# Fitting a helical minibinder to a bacterial toxin

How does a small protein cover a helical surface where greasy and aromatic side chains lie among acidic ones? That is the problem posed by this site on a toxin from Gammaproteobacteria.

Target sequence, possibly a single domain: MHRIHKQHQAEQDLIDIWIYSCGNWGAIQADNYLDEAFKNIAENPEIGVNINYIRPGYLKYSVKEHIIFYRIQKSTIHIVRVLGNEMDYIQHL

Starting binder: NEEEEEEEEERLAEIIFRKNLKFAREQVKKRKGEDKEEVEKALQSHFISALKHFGISPDTIKRQAKRMRKEIKKLLNQ

Folding the sequences together gives this model.
């Protein structure tokens, strides 16, 4: 089972998601499906879609309203960004 | 060690404070005309919930809550 490491930008993305969710229950729902997604990635890192043509070595995993961007280094999964699924993520990677 | 953990907590709390204050500025504009005390309570509760969610200790929450309430009161009095 891989270890999850959230980079500074991903940490700030998660704080933004919590703060900008509508009401506490919306923030709780987003937190729940993102935490589950992190667990799924840790258990099977290859479930993400390879985006090498944009950023070599990166994968993306879509869950509900968000996309998790990560890379694998040995036994650690580095969460690089967590962006909204309608964003032009090329500009934000 | 405890010292590094406290420094990391303060760093995280400051990020949450700054982002929540930006959110509060936006909300005060959107909720203009609502009862100021109700808006203050809602924004303060939202900030405290964020600190709790990200694992900020109760003592730090108390200090940061006082900071945020002062800022929210300033925003509502503009």
């Amino acid at each position: 089972m891989h270890r999850i490491h959230k980079q500074h930008q991903a940490e700030q993305d998660l704080i933004d998601i919590w703060i900008y969710s509508c009401g506490n229950w919306g923030a709780i729902q987003a937190d729940n499906y993102l935490d589950e997604a992190f667990k799924n990635i840790a258990e099977n890192p290859e479930i993400g879609v390879n985006i090498n043509y944009i950023r070599p070595g990166y994968l993306k995993y879509s869950v509900k309203e968000h996309i998790i961007f990560y890379r694998i280094q040995k036994s650690t999964i580095h969460i690089v960004r967590v962006l909204g699924n309608e964003m032009d993520y090329i500009q934000h990677l | 060690n405890e010292e590094e953990e406290e420094e990391e907590e303060e760093r995280l709390a400051e990020i949450i404070f700054r982002k929540n204050l930006k959110f509060a500025r936006e909300q005060v504009k959107k909720r203009k005309g609502e009862d100021k005390e109700e808006v203050e309570k809602a924004l303060q509760s939202h900030f405290i919930s964020a600190l709790k969610h990200f694992g900020i200790s109760p003592d730090t929450i108390k200090r940061q809550a006082k900071r945020m309430r002062k800022e929210i009161k300033k925003l509502l009095n503009q």

All structures and binding effects here are computed rather than measured, and may be mistaken. Each trial makes swaps in the template, the best design so far. Residues belong to the binder unless marked as the target's.

## Trial 1

Glu8 sits near target Glu11, Lys19 salt-bridges target Asp16, Ser49 grazes target Trp18, and Phe54 rests on target Ile15 and Trp18. Does binding get worse or better with Glu8Asp/Lys19Glu/Ser49Ile/Phe54Tyr?

Much worse, the prediction says, and no reliable pose emerges. Glu19 would plausibly repel target Asp16, though the other swaps may share the blame.

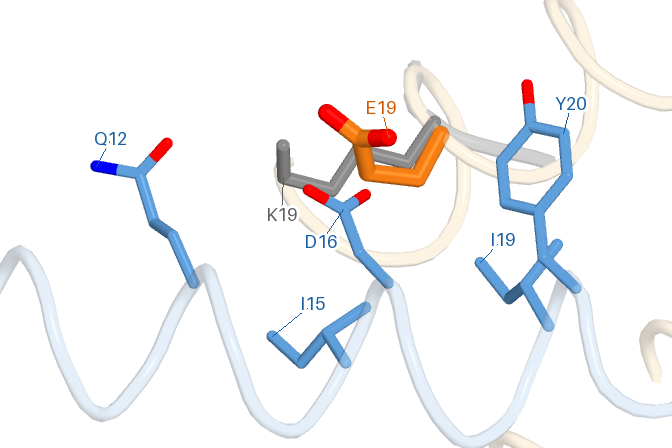
Lys19Glu, overlaid on the template's pose near target Gln12, Ile15 and Asp16, with the old side chain gray, the new one orange and the target blue. Dashes in these pictures mark polar contacts in a single prediction; the text goes by what most predictions agree on, which may be fewer bonds.

## Trial 2

Phe23, on helix 1, lies against target Ile19 and Tyr20; His53, on helix 2, covers target Trp18 and hydrogen-bonds to target Asp31. Suppose Glu8Met/Phe23His/His53Ser/Phe54Trp is claimed to beat the template. Do you agree?

Disagree; predicted binding is far poorer, with no settled placement. A more polar ring at 23 and a short side chain at 53 may leave hydrophobic surface uncovered.

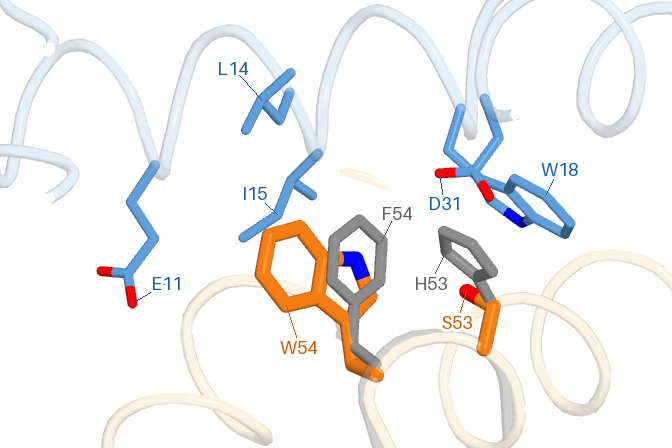
Phe54Trp and His53Ser, overlaid on the template's pose near target Ile15, Trp18 and Asp31.

## Trial 3

Arg11 pairs with target Glu11, Glu26 hydrogen-bonds to target Tyr20, and Gln44 has no lasting contact. Would Arg11Glu/Glu26Lys/Gln44Met/Ser49Lys be a stronger or weaker candidate?

Far weaker, as modelled. Positions 11 and 26 lose their partners, Met44 finds none, and Lys49 only brushes target Trp18. Replacing a base with an acid beside target Glu11 is one likely cost.

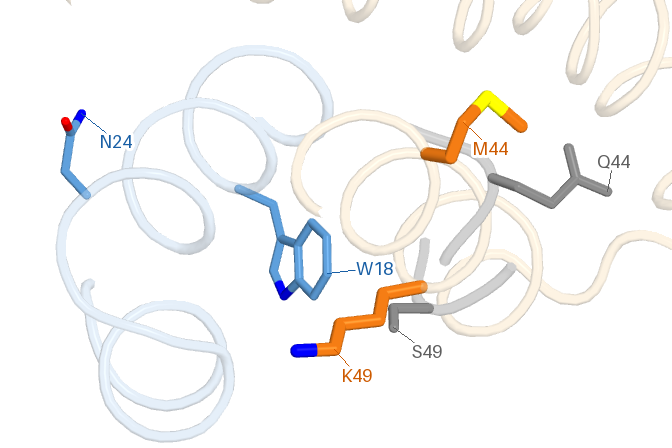
Ser49Lys and Gln44Met with target Trp18 and Asn24.

## Trial 4

Asn20 just reaches target Ile19, while Ser49 and Ala50 skim target Trp18. Does Asn20Trp/Glu26Leu/Ser49Val/Ala50Phe damage binding?

It does; predicted binding suffers badly, and the pose becomes uncertain. Large rings replacing small residues may hold the helices away from the target.

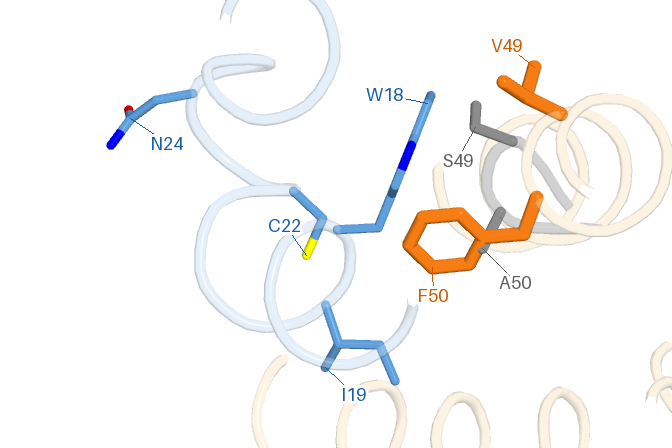
Ala50Phe and Ser49Val with target Trp18, Ile19 and Cys22.

## Trial 5

Ile15 touches target Gln12 and Ile15, and Phe23 covers target Ile19 and Tyr20. Can you tell which way Ile15Val/Phe23Tyr moves binding?

It is predicted to improve, and this becomes the template. Val15 still meets target Ile15, Tyr23 keeps the old ring's partners, and His46 now reaches target Cys22. The helices may seat better, but neither swap is tested alone.

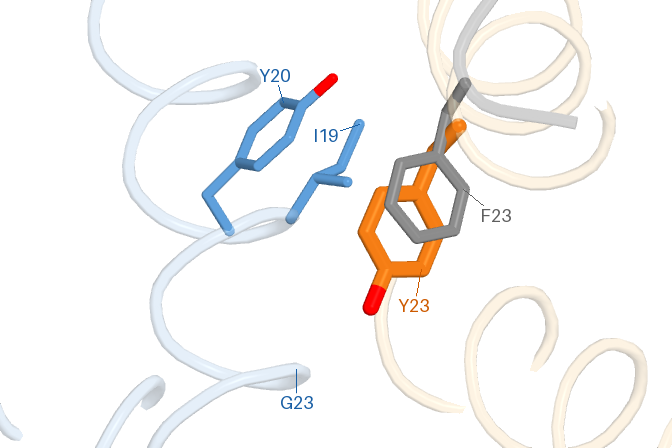
Phe23Tyr with target Ile19, Tyr20 and Gly23.

## Trial 6

Beside Glu8, Arg11 and Lys19 pair with target Glu11 and Asp16, while Phe54 lies on target Ile15 and Trp18. Someone claims Glu8Ser/Arg11Gly/Lys19Gly/Phe54Tyr binds better. Agree or disagree?

Disagree; computed binding falls steeply, leaving no trustworthy pose. The glycines remove those salt bridges and probably loosen helix 1.

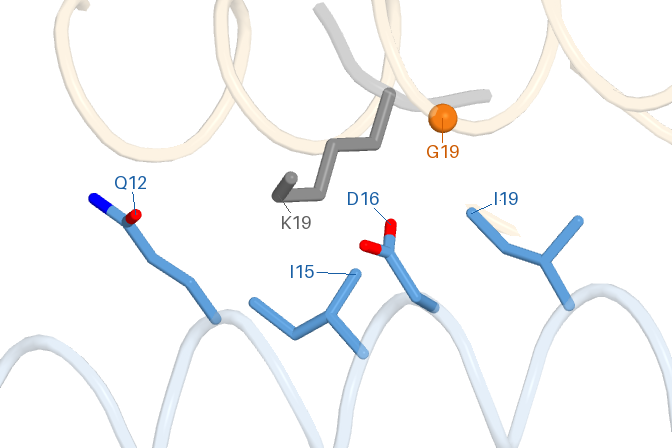
Lys19Gly with target Gln12, Ile15 and Asp16.

## Trial 7

On helix 2, Ala42 is free of the target. His46 touches target Cys22 and hydrogen-bonds to the backbone of target Ile19, Ser49 and His53 flank target Trp18, and His53 bonds to target Asp31. Is Ala42Ser/His46Ile/Ser49Ala/His53Arg a stronger or weaker prospect?

Stronger, by prediction, so all four swaps carry forward. Ile46 settles against target Cys22 and Gly23, Ala49 and Arg53 stay on target Trp18, and Arg53 salt-bridges target Asp31. Ser42 contacts nothing. Less polar packing may help, though no swap can take sole credit.

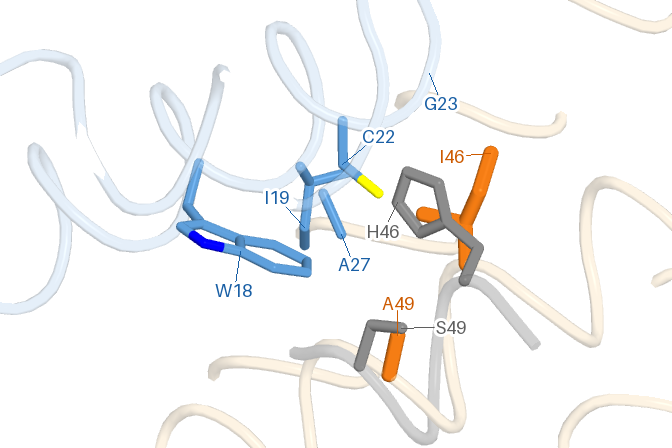
His46Ile and Ser49Ala with target Trp18, Cys22 and Gly23.

## Trial 8

Leu12 leans on target Glu11, Asn20 and Tyr23 border target Ile19, and Arg53 spans target Trp18 and Asp31. Is binding harmed by Leu12Asn/Asn20Val/Tyr23Phe/Arg53Ile?

Yes, severely in the model, which finds no convincing pose. Phe23 was compatible with the starting interface, so suspicion falls more on the others, such as Asn12, a poor helix former, or branched Ile53.

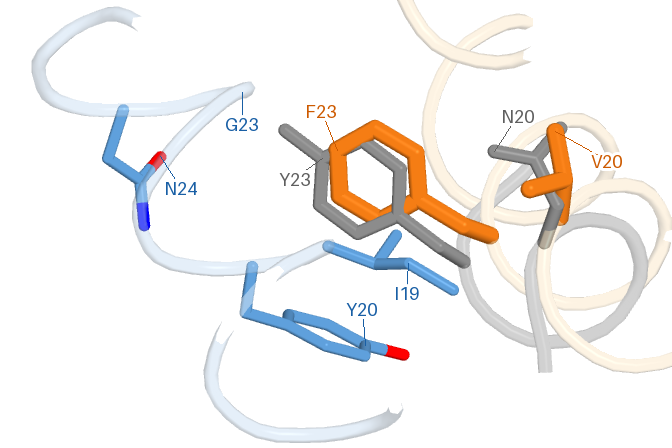
Tyr23Phe and Asn20Val with target Ile19 and Tyr20.

## Trial 9

Asn1 lies in a loop clear of the target, and Phe54 contacts target Ile15 and Trp18. Does Asn1Ser/Phe54Trp make binding worse or better?

Most likely neither; the prediction is about level, and the template stays. Trp54 additionally reaches target Leu14 and hydrogen-bonds to target Glu11, while Leu12 loses that glutamate. The larger ring appears to fit without a net gain.

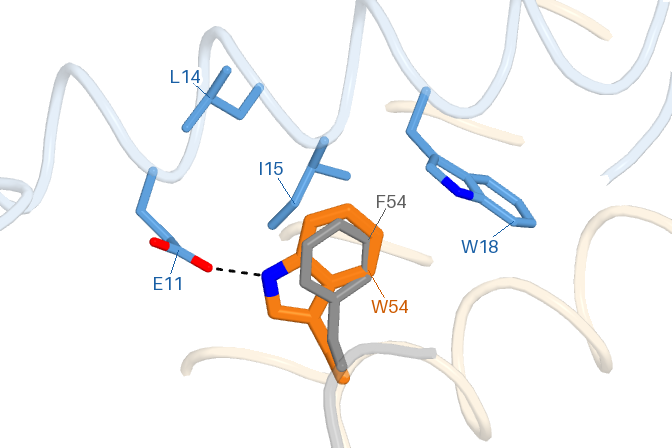
Phe54Trp with target Glu11, Leu14, Ile15 and Trp18.

## Trial 10

Lys19 now lies against target Gln12, Ile15 and Asp16 without a salt bridge; Lys32 and Lys73 make no lasting contact. Would you agree that Lys19Arg/Lys32Arg/Phe54Trp/Lys73Arg outdoes the template?

Agree, it is predicted to bind better and becomes the template. Arg19 salt-bridges target Asp16, taking over from Lys22, and Trp54 covers target Leu14, Ile15 and Trp18. Since Trp54 brought no gain in trial 9, Arg19 is the likeliest contributor, though the other arginines could act indirectly.

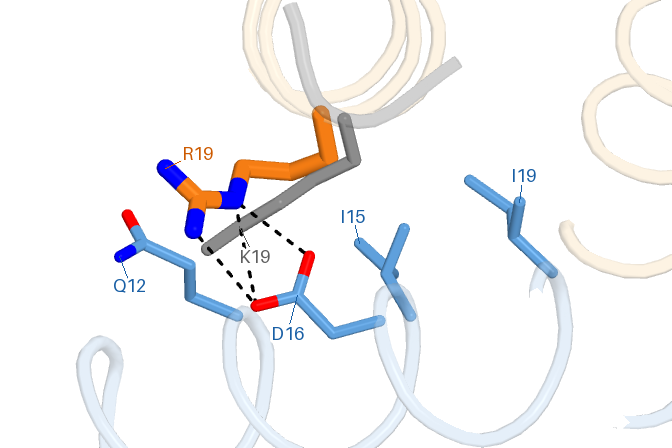
Lys19Arg with target Gln12, Ile15 and Asp16.

## Trial 11

Val15 grazes target Ile15 and Ile16 rests on it. Tyr23 covers target Ile19 and Tyr20, and Arg53 pairs with target Asp31 and Asp35. Would Val15Ile/Ile16Thr/Tyr23Glu/Arg53Lys be stronger or weaker?

Much weaker, the calculation suggests, with no dependable pose. Thr16 and Glu23 would put polar groups against hydrophobic surface, which probably costs packing.

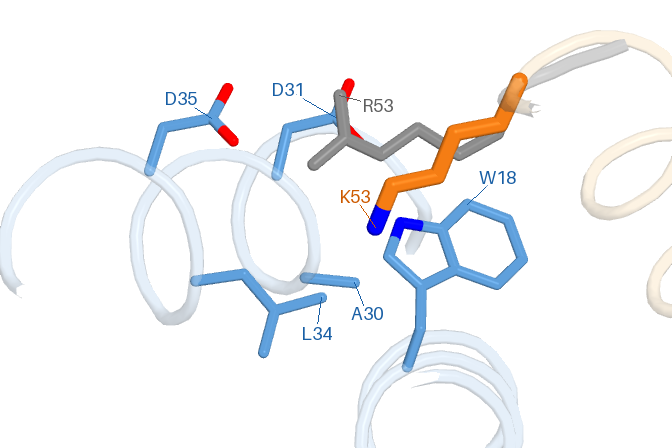
Arg53Lys, overlaid on the template's pose near target Trp18, Asp31 and Asp35.

## Trial 12

Leu12, Arg19 and Glu26 meet target Glu11, Asp16 and Tyr20 respectively, and Ile46 sits on target Ile19, Cys22 and Gly23. Does Leu12Tyr/Arg19Asn/Glu26Lys/Ile46Tyr hurt binding?

It does, and the predicted loss is large. Tyr12 keeps its partner, but Asn19 cannot salt-bridge, Lys26 loses contact, and Arg11 lets go of target Glu11. Tyr46 hydrogen-bonds to the backbone of target Gly23 but leaves target Ile19 and Cys22. Lost charge pairing and packing probably add up.

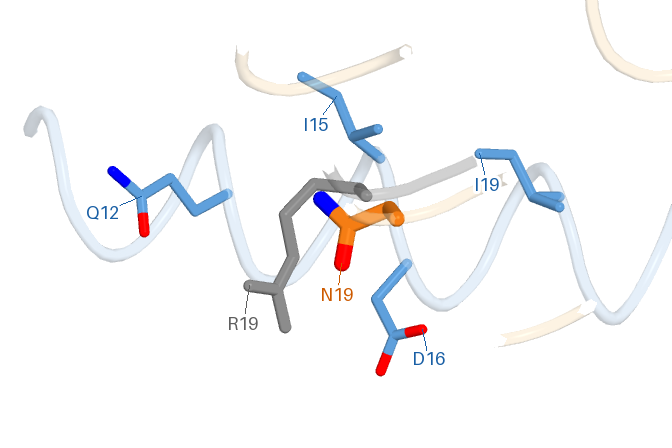
Arg19Asn with target Gln12, Ile15 and Asp16.

## Trial 13

Val15 is at the fringe of target Ile15, Ile46 covers target Ile19, Cys22 and Gly23, and Ala50 and Arg53 adjoin target Trp18. Is binding worse or better with Val15Ile/Ile46Leu/Ala50Asn/Arg53Lys?

Worse, according to the prediction. Ile15 packs on target Ile15, Leu46 shifts to target Trp18 and Cys22, and Lys53 keeps target Asp31 but not Asp35. Asn50 sits against target Trp18, while Trp54 loses that ring, suggesting disturbed packing around it.

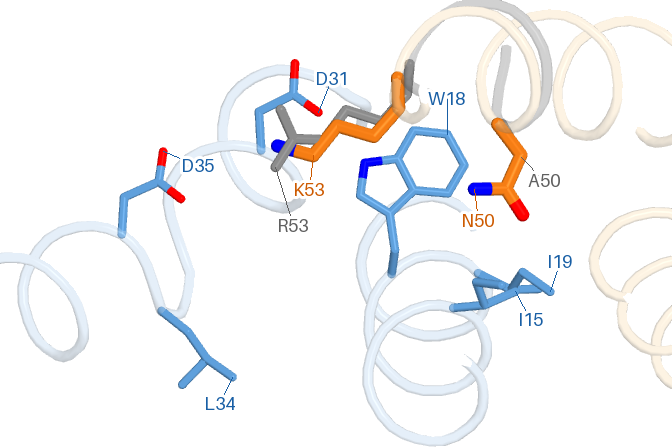
Arg53Lys and Ala50Asn with target Trp18, Asp31 and Asp35.

## Trial 14

Val15 only skims the target, while Arg19 touches target Gln12 and Ile15 and pairs with target Asp16. The claim is that Val15Leu/Arg19Met is an improvement. Do you accept it?

No; modelled binding declines. Leu15 packs on target Gln12 and Ile15, but Met19 retains only target Ile15. Lys22 picks up target Asp16, apparently without making up for the missing arginine, although Leu15 could also be responsible.

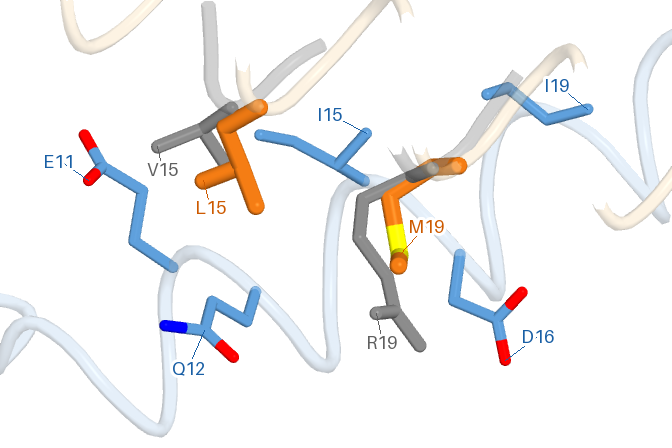
Arg19Met and Val15Leu with target Gln12, Ile15 and Asp16.

## Trial 15

Ile16 rests on target Ile15, and Arg53 lies across target Trp18 while salt-bridging target Asp31 and Asp35. Would Ile16Val/Arg53Ala make a stronger or weaker candidate?

Neither; it is predicted to be about equivalent, and the template stands. Val16 keeps target Ile15 and Ala53 keeps target Trp18. The lost salt bridges seem dispensable, perhaps because water competes for those charges.

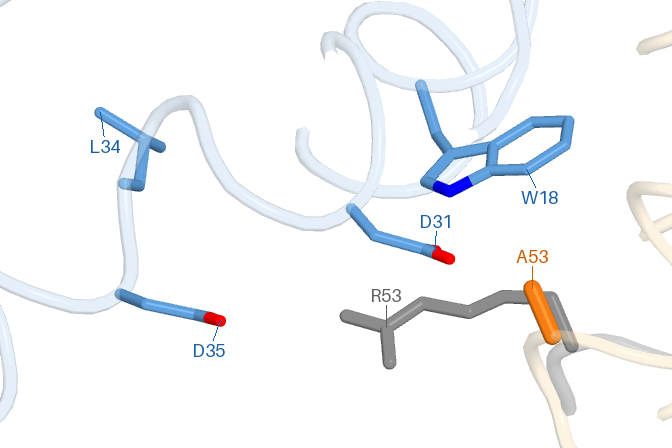
Arg53Ala with target Trp18, Asp31 and Asp35.

## Trial 16

Asn20 lightly touches target Ile19, and Glu26 hydrogen-bonds to target Tyr20. Does Asn20Val/Glu26Ala damage binding?

It doesn't; expected binding holds roughly steady, and the template is kept. Val20 packs on target Ile19, while Ala26 makes no contact and Tyr23 and Ile46 lose some packing. Either the hydrogen bond matters little or the changes offset each other.

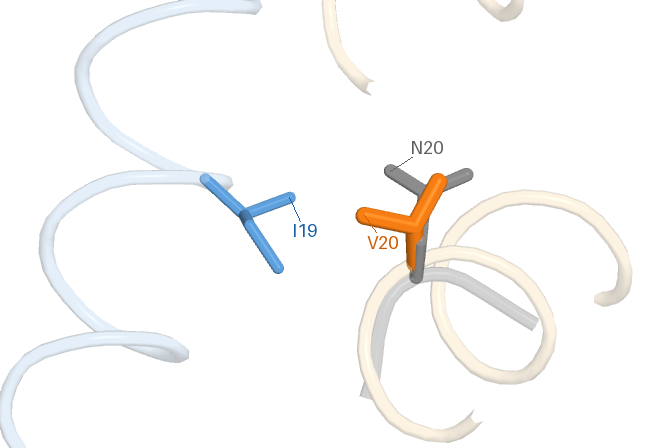
Asn20Val with target Ile19.

## What the target wants

The best design is that of trial 10, which carries the swaps from trials 5 and 7 too and is predicted to bind far better than the start.

Its sequence: NEEEEEEEEERLAEVIFRRNLKYAREQVKKRRGEDKEEVEKSLQSIFIAALKRWGISPDTIKRQAKRMRKEIRKLLNQ

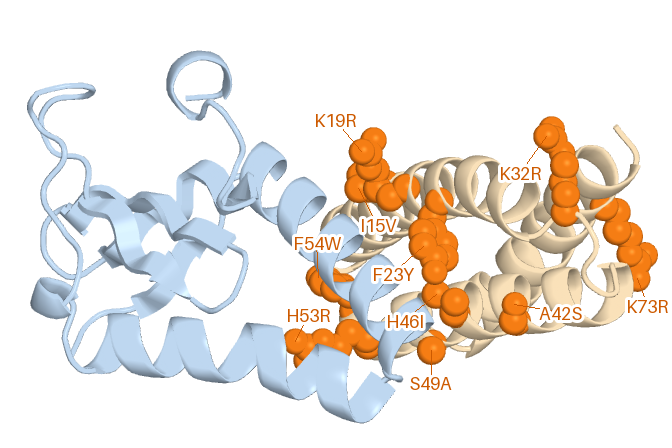
The final complex, with the target pale blue, the binder pale orange and side chains changed from the start as orange spheres.

The predictions favor hydrophobic cover for the target's Ile15, Trp18, Ile19 and Cys22: isoleucine or valine at binder position 16, an aromatic ring at 23, isoleucine at 46, alanines at 49 and 50, and tryptophan or phenylalanine at 54. They also favor Val15, with Arg11 and Arg19 facing target Glu11 and Asp16. The polar contacts at 26 and 53 look negotiable.

Swaps mostly came in groups, so the warnings are inferences: avoid acids or glycines at 11 and 19, polar replacements at 16 and 23, and bulky side chains at 49 and 50.